Q: The surface this nanobody covers is a mostly helical patch on a DUF2203 family protein from Actinomycetota.

The target sequence is: MRYWTLDEATAALPHVREAVGRIRELVEAMQSSAEPNHAQPSGNGQVPGTRSERSAELETLVGELTDQGIVVRDPARGLIDFPAQSPSGREYLLCWLDGEDAIDWWHWPDAGFAGRTPLTSPPE

The starting binder is: DVQLVESGGGVVQPGGSLRLSCVASGYISDNYIVGWYRQAPGKEREKVAHIFPDGDTNYADSAKGRFTISRDESKNTVYLQMNSLRPEDTAAYYCRAFNLENLRFYWGQGTLVTVSS

In silico complex, binder last:
Amino acid sequence: MRYWTLDEATAALPHVREAVGRIRELVEAMQSSAEPNHAQPSGNGQVPGTRSERSAELETLVGELTDQGIVVRDPARGLIDFPAQSPSGREYLLCWLDGEDAIDWWHWPDAGFAGRTPLTSPPE
Amino acid sequence: DVQLVESGGGVVQPGGSLRLSCVASGYISDNYIVGWYRQAPGKEREKVAHIFPDGDTNYADSAKGRFTISRDESKNTVYLQMNSLRPEDTAAYYCRAFNLENLRFYWGQGTLVTVSS
């Protein structure tokens, strides 16, 4: 298990944001909600090819995040947690939802997204 | 959730063959990508082969032409047939399942393959 600092998670965020955006596209395509050839493709490109190709890309993207110790909490919403350690040694989670400009929130493992606290009130 | 148990590892001479088995505790055909990975001492774990829900397969370059991944749905088992084994194939071999619904990974505990004279 790797623990993240806020600085490390912030530095990783551009890459994480890109991966999460692609994961969301692939999840949507797996739900059969969109045709492979959209009339107006996104800046991240279209969902490619066969179901197996989409599944393989999804596996790769999720694996790259989880191999770094990043938690993909809700892939469809783009909810991500970075495990971190408070000054007292307790585990907490830096919490980010796709669409947020920065990592501004944290929660204890049992509190979840609904129990998020601003980092201006940091964990002890 | 799924539990995975590998078997079929052992010691063989160069040029020999082994068949590894990965038995799953639940149905794995439609919702899982199942793969074999290996890790030699002091090296990073690497992909060997994948099998997809529709039966498509994918192989690492080191495995192509020598290894075959297959599935027996009636036994909830994925196989890796390894032919023309070489000393560099010596590793712990792991089965991994990726659940396409919840996007979680499940690992077996591994089976050891040793290729030596």

How do they meet?

A: All structures and binding effects here are computed predictions, not laboratory measurements. Numbering runs sequentially along each chain, with no antibody scheme.

The binder's CDR2 loop sits by target Ser52 and Ala56, and CDR1 by Ser55 and Glu59. CDR3 covers target Ser55, Leu58, Glu59, Val62 and Gly63, plus Pro75 in a loop. Each step mutates the template, meaning the best binder so far.

Q: What comes of Ile33Lys/Asp56Arg/Phe105Tyr, with a mutation in each CDR?

A: It is predicted to weaken binding greatly. In the template, Ile33 rests against target Ser55 and Glu59, Asp56 against Ser52, and Phe105 against Glu59, Val62 and Gly63. The variant cannot be placed reliably, so contacts cannot show whether the positive charges or the added hydroxyl are responsible.

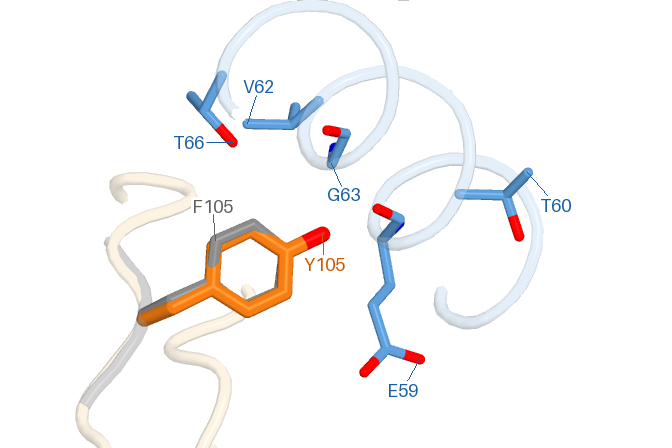
Phe105Tyr laid onto the template's pose, with the old side chain gray, the new one orange, and target residues including Glu59, Val62 and Gly63 blue. Throughout, dashed lines are the polar contacts of just the one model drawn; only those that persist from model to model count as bonds in the text.

Q: And Ile33Leu/Asp56Glu?

A: It comes out about level in the prediction, so the template stays. Leu33 meets target Ser55 and Glu59 as isoleucine does. The longer Glu56 hydrogen-bonds to target Ser52, and the binder's framework Tyr37 to target Glu59, without evident benefit.

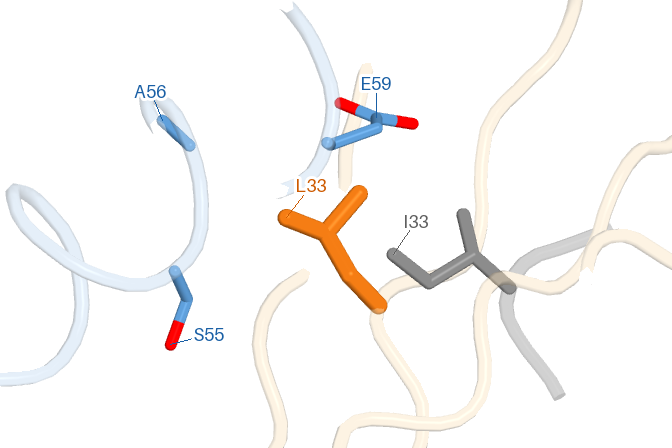
Ile33Leu beside target Ser55, Ala56 and Glu59.

Q: What about Leu100Phe/Leu103Phe/Phe105Lys in CDR3?

A: This step comes out far behind in the prediction. The template's Leu100 touches target Ser55, while Leu103 lies against Leu58, Val62 and Pro75. Bulkier rings may fit poorly, and Lys105 puts a charge where a ring covers target Val62. Without a dependable pose, both explanations remain guesses.

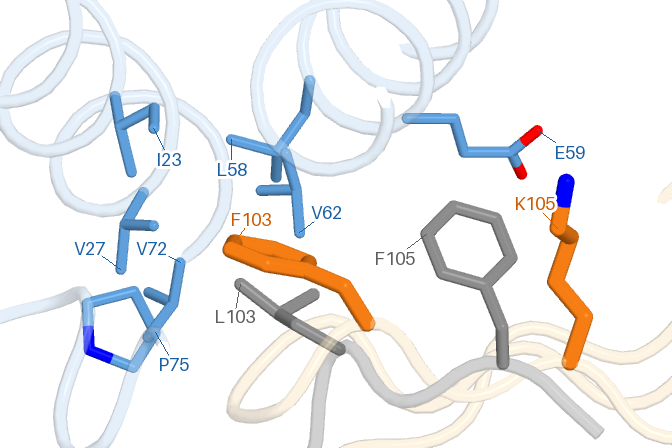
Leu103Phe/Phe105Lys with target Leu58, Glu59, Val62 and Pro75.

Q: How does Phe98Thr/Leu103Asn/Phe105Leu fare?

A: It is predicted to weaken binding sharply. The template's Phe98 lies across target Leu58, Glu59 and Val62, forming a nonpolar cluster with binder Leu103 and Phe105. Smaller, polar threonine and asparagine plausibly break up that cluster, though the variant's placement is too uncertain to give new contacts.

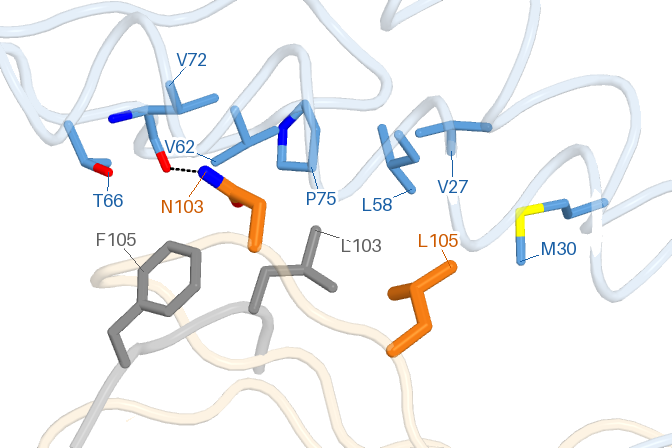
Leu103Asn/Phe105Leu with target Leu58, Val62, Thr66 and Pro75.

Q: And Leu100Asn/Leu103Thr/Phe105Gln in the same loop?

A: It falls far behind in the prediction, with no trustworthy pose. Nonpolar side chains that cover target Ser55, Leu58, Val62 and Pro75 all become polar. Burying polar groups costs them their bonds to water, which this largely hydrophobic surface probably cannot repay.

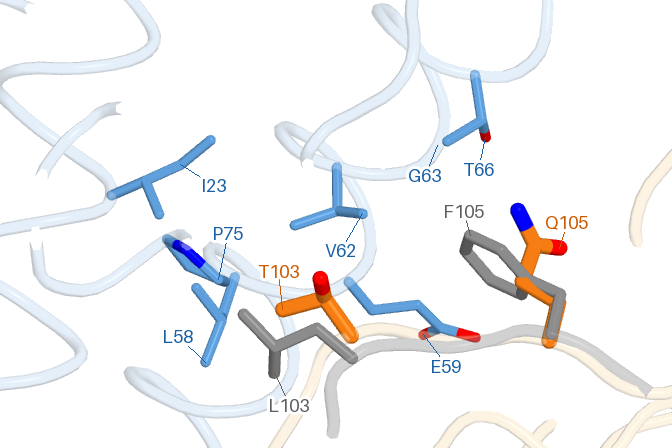
Leu103Thr/Phe105Gln laid onto the template's pose, with target Leu58, Glu59, Val62 and Pro75.

Q: What does Arg96Lys do at the base of CDR3?

A: Predicted binding is essentially unchanged, and Arg96 stays. Arginine both leans on target Glu59 and forms a salt bridge with it, whereas lysine keeps only the bridge. This suggests that the positive charge matters more than the shape carrying it.

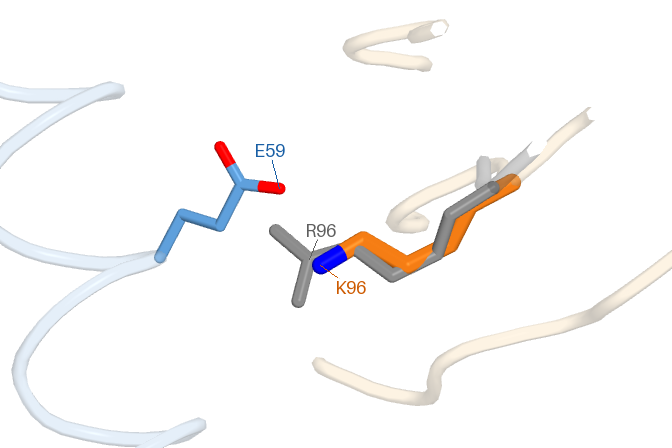
Arg96Lys beside target Glu59.

Q: What about Asp30Gly/Arg96Tyr?

A: The pair is predicted to weaken binding severely. Binder position 30, in CDR1, has no stable target contact before or after. Tyr96 loses the salt bridge to target Glu59 and finds no lasting replacement, and the binder shifts. The lost charge is the likelier cause, though glycine could also loosen CDR1.

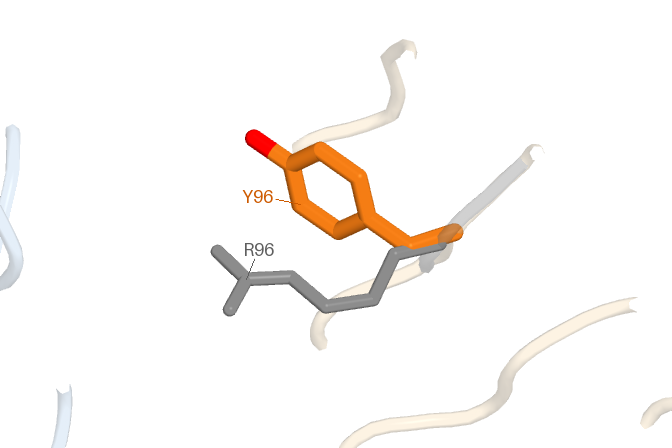
Arg96Tyr with the old binder laid onto the new pose and no target residue near enough to draw.

Q: How does Phe98His/Leu100Thr/Leu103Val turn out?

A: It comes out behind in the prediction. His98 leaves target Leu58, Glu59 and Val62 for Met30 and a hydrogen bond to Ser55. Thr100 only grazes target Met30, and Val103 keeps Leu58 and Pro75 but loses Val62.

The binder also moves: its His50 bonds to target Ser52, its Phe52 trades target Ala56 for Arg51, and its Ile33 loses its contacts. The new hydrogen bonds apparently do not make up for the lost nonpolar packing.

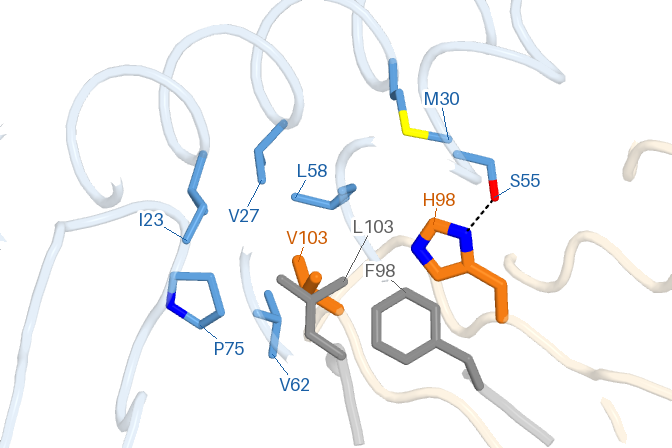
Phe98His/Leu103Val with target Met30, Ser55, Leu58, Val62 and Pro75.

Q: And Asn102Asp, also in CDR3?

A: The prediction is about even, so the starting binder remains the template. Asn102 has no persistent partner, and aspartate merely brushes target Pro75, presumably leaving its charge in water.

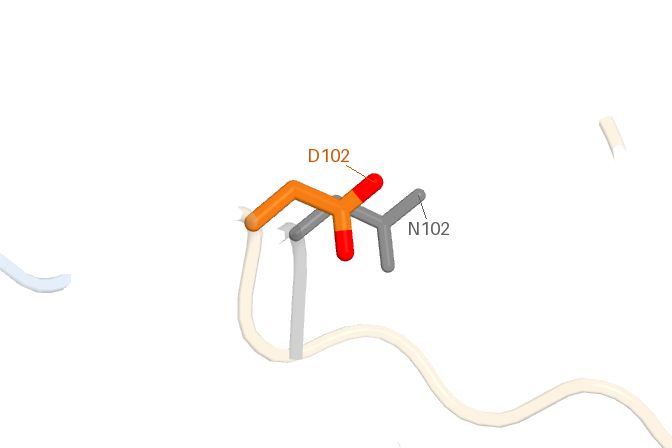
Asn102Asp, with no target residue close enough to draw.

Q: What happens with Phe52Asn/Asn58Lys in CDR2?

A: This step is predicted to strengthen binding and becomes the template. The smaller, polar Asn52 keeps the contact with target Ser52 but gives up Ala56. Binder position 58 has no steady contact in either form, while framework Lys47 gains a salt bridge to target Glu59. That bridge may explain the gain, but neither mutation can be credited alone.

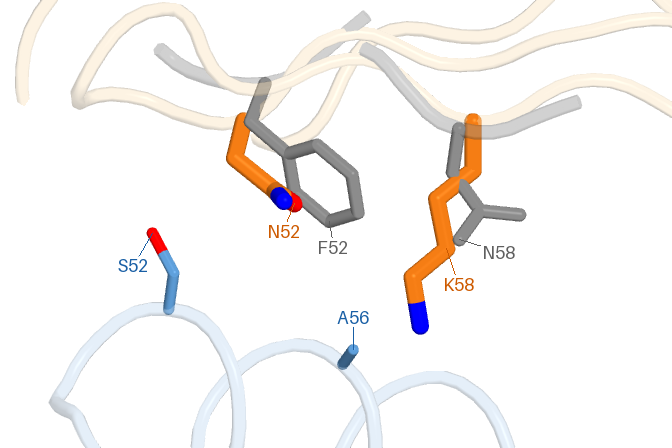
Phe52Asn/Asn58Lys with target Ser52 and Ala56.

Q: What does Asp56Glu do on this template?

A: It makes no clear difference to predicted binding and is not kept. Asp56 hardly reaches target Ser52, whereas glutamate, one carbon longer, hydrogen-bonds to it. Such a bond may be worth little where water competes for both partners.

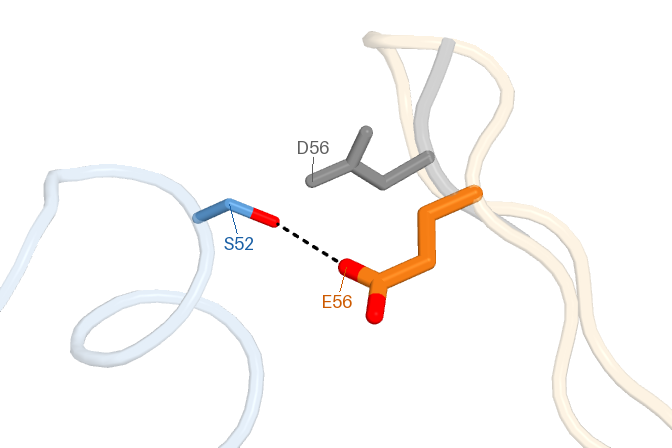
Asp56Glu beside target Ser52.

Q: And Ile33Leu/Asp56Glu/Phe105Ile together?

A: They come out ahead in the prediction, and all three enter the template. Leu33 adds target Ala56 to Ser55 and Glu59, and Glu56 hydrogen-bonds to target Ser52. Ile105 keeps target Val62 but releases Glu59 and Gly63. Meanwhile, binder Tyr37 bonds to target Glu59, and binder Arg96 settles against it.

A smaller residue at 105 might leave room around that glutamate. However, the other two mutations bring the Tyr37 bond by themselves on the starting binder, so the credit stays with the combination.

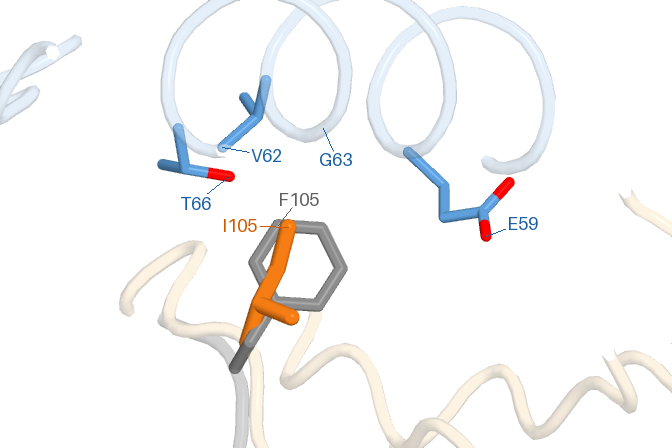
Phe105Ile with target Glu59, Val62, Gly63 and Thr66.

Q: What about Asn52Asp?

A: It is predicted to strengthen binding and is carried forward. Where asparagine simply touches target Ser52, Asp52 forms a hydrogen bond. Binder Asp54 and Glu56 give up their own bonds to that serine: Glu56 now rests against it, and Asp54 forms a salt bridge with target Arg51. Binder Leu33 loses target Ala56.

This mutation stands alone, so the gain is its own. A plausible reading is that Asp52 satisfies the serine hydroxyl and frees its neighbor to pair with the arginine.

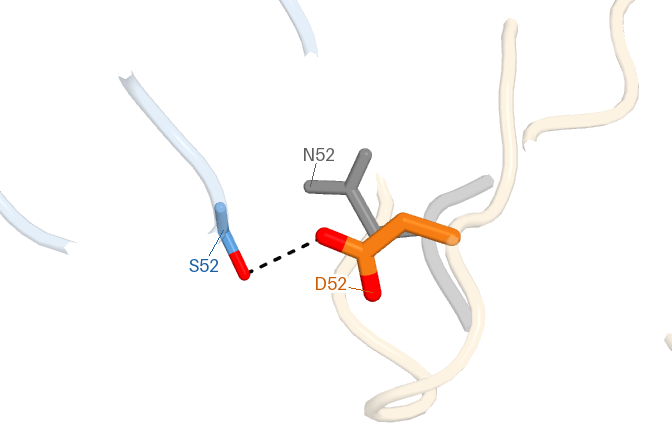
Asn52Asp beside target Ser52.

Q: How does Ser29Phe in CDR1 fare?

A: It ties with the template in the prediction and is left out. Neither serine nor phenylalanine holds a target contact here, so the added ring seems to have nothing to cover.

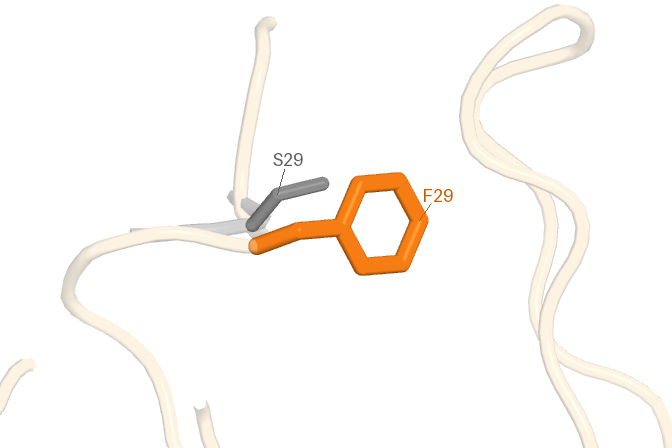
Ser29Phe, with no target residue within drawing distance.

Q: And Phe98Ser in CDR3?

A: This mutation is predicted to weaken binding greatly. The ring spans target Leu58, Glu59 and Val62, while serine reaches only Glu59, hydrogen-bonding to it. Binder Leu33 loses target Ser55 and binder Tyr37 loses its bond to Glu59, although Arg96 gains a salt bridge to target Asp67. With no other mutation involved, this is the clearest sign that new polar contacts do not replace the ring's broad nonpolar face.

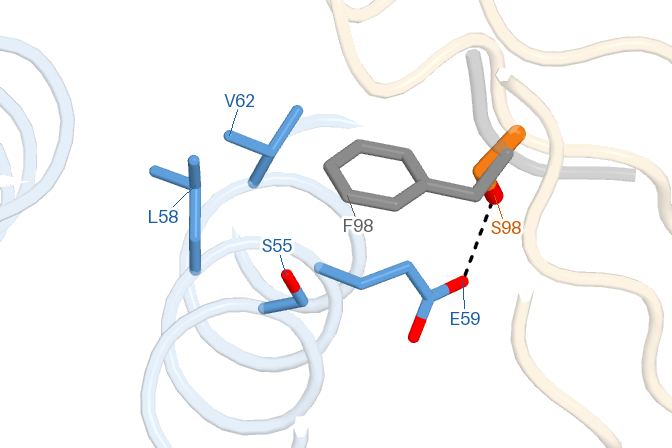
Phe98Ser with target Ser55, Leu58, Glu59 and Val62.

Q: What does Leu103Ile do?

A: Predicted binding holds steady, and Leu103 stays. Isoleucine keeps target Leu58, Val62 and Pro75 and also reaches Val27. This hydrophobic patch appears to accept either branching pattern at this size.

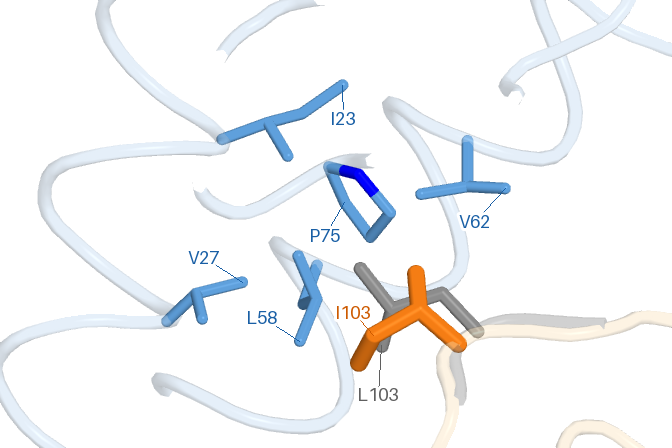
Leu103Ile among target Ile23, Val27, Leu58, Val62 and Pro75.

Q: What about Leu33Ile/Asp52Phe/Ile105Leu?

A: It comes out far behind in the prediction. Ile33 keeps target Ser55 and Glu59, and Leu105 touches target Val62 and Thr66, as Ile105 now does in the template. Phe52 lies against target Ser52 and Ala56 but cannot make aspartate's hydrogen bond.

The salt bridges from binder Lys47 to target Glu59 and binder Asp54 to target Arg51 disappear, as does Glu56's contact with the serine, while binder His50 regains a hydrogen bond to Glu59. This points toward Phe52, though the step does not isolate it.

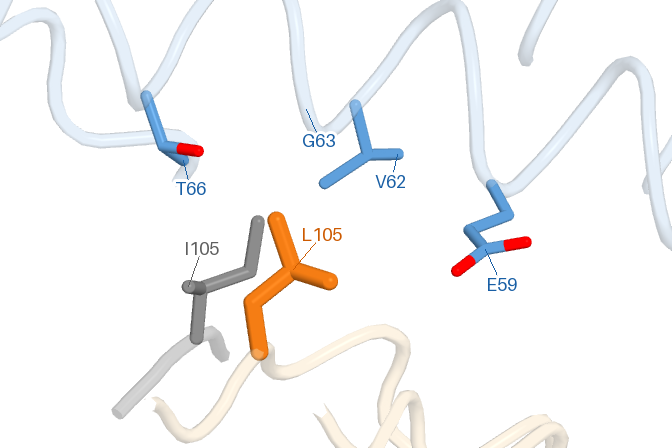
Ile105Leu with target Glu59, Val62, Gly63 and Thr66.

Q: And Leu33Ile/Ile105Phe?

A: The pair comes out roughly level in the prediction, leaving the template as it is. Ile33 keeps the same partners, and Phe105 holds target Val62 while exchanging Thr66 for Glu59 and Gly63. With Asp52 present, the starting residues serve about equally well here. That argues against a special role for Ile105 and adds to the suspicion of Phe52 in the previous step.

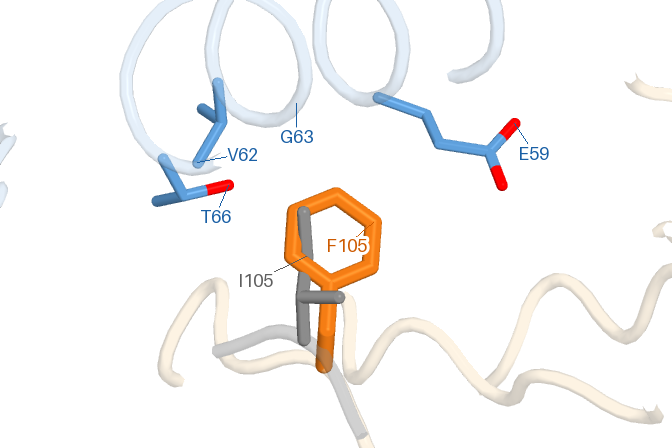
Ile105Phe with target Glu59, Val62, Gly63 and Thr66.

Q: Which design is best overall?

A: It is the template carrying Ile33Leu/Phe52Asp/Asp56Glu/Asn58Lys/Phe105Ile. It comes out far ahead of the starting binder in the prediction, and its interface is modelled with confidence.

Its sequence is: DVQLVESGGGVVQPGGSLRLSCVASGYISDNYLVGWYRQAPGKEREKVAHIDPDGETKYADSAKGRFTISRDESKNTVYLQMNSLRPEDTAAYYCRAFNLENLRIYWGQGTLVTVSS

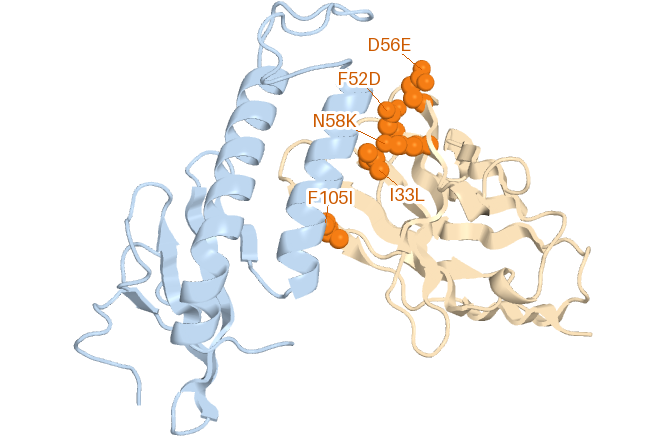
The whole final complex, with the target pale blue, the binder pale orange, and side chains that differ from the start as orange spheres.

Q: What does this target want from a binder?

A: The predictions favor a nonpolar CDR3 over target Leu58, Val62 and Pro75: phenylalanine at binder position 98, leucine or isoleucine at 103, and isoleucine or phenylalanine at 105. Nearby, Leu100 and either leucine or isoleucine at 33 cover target Ser55.

For target Glu59, they favor arginine or lysine at binder position 96, joined in the best design by framework Lys47 and Tyr37. At target Arg51 and Ser52, they favor an acidic CDR2, with Asp52 bonding to the serine and Asp54 pairing with the arginine.

They disfavor serine at binder position 98 and combinations that make the CDR3 cluster polar. Losing the charge at 96, restoring phenylalanine at 52, and placing positive charges at 33 and 56 also look unfavorable, though these appear only alongside other mutations. An extra hydrogen bond alone is no assurance of stronger predicted binding.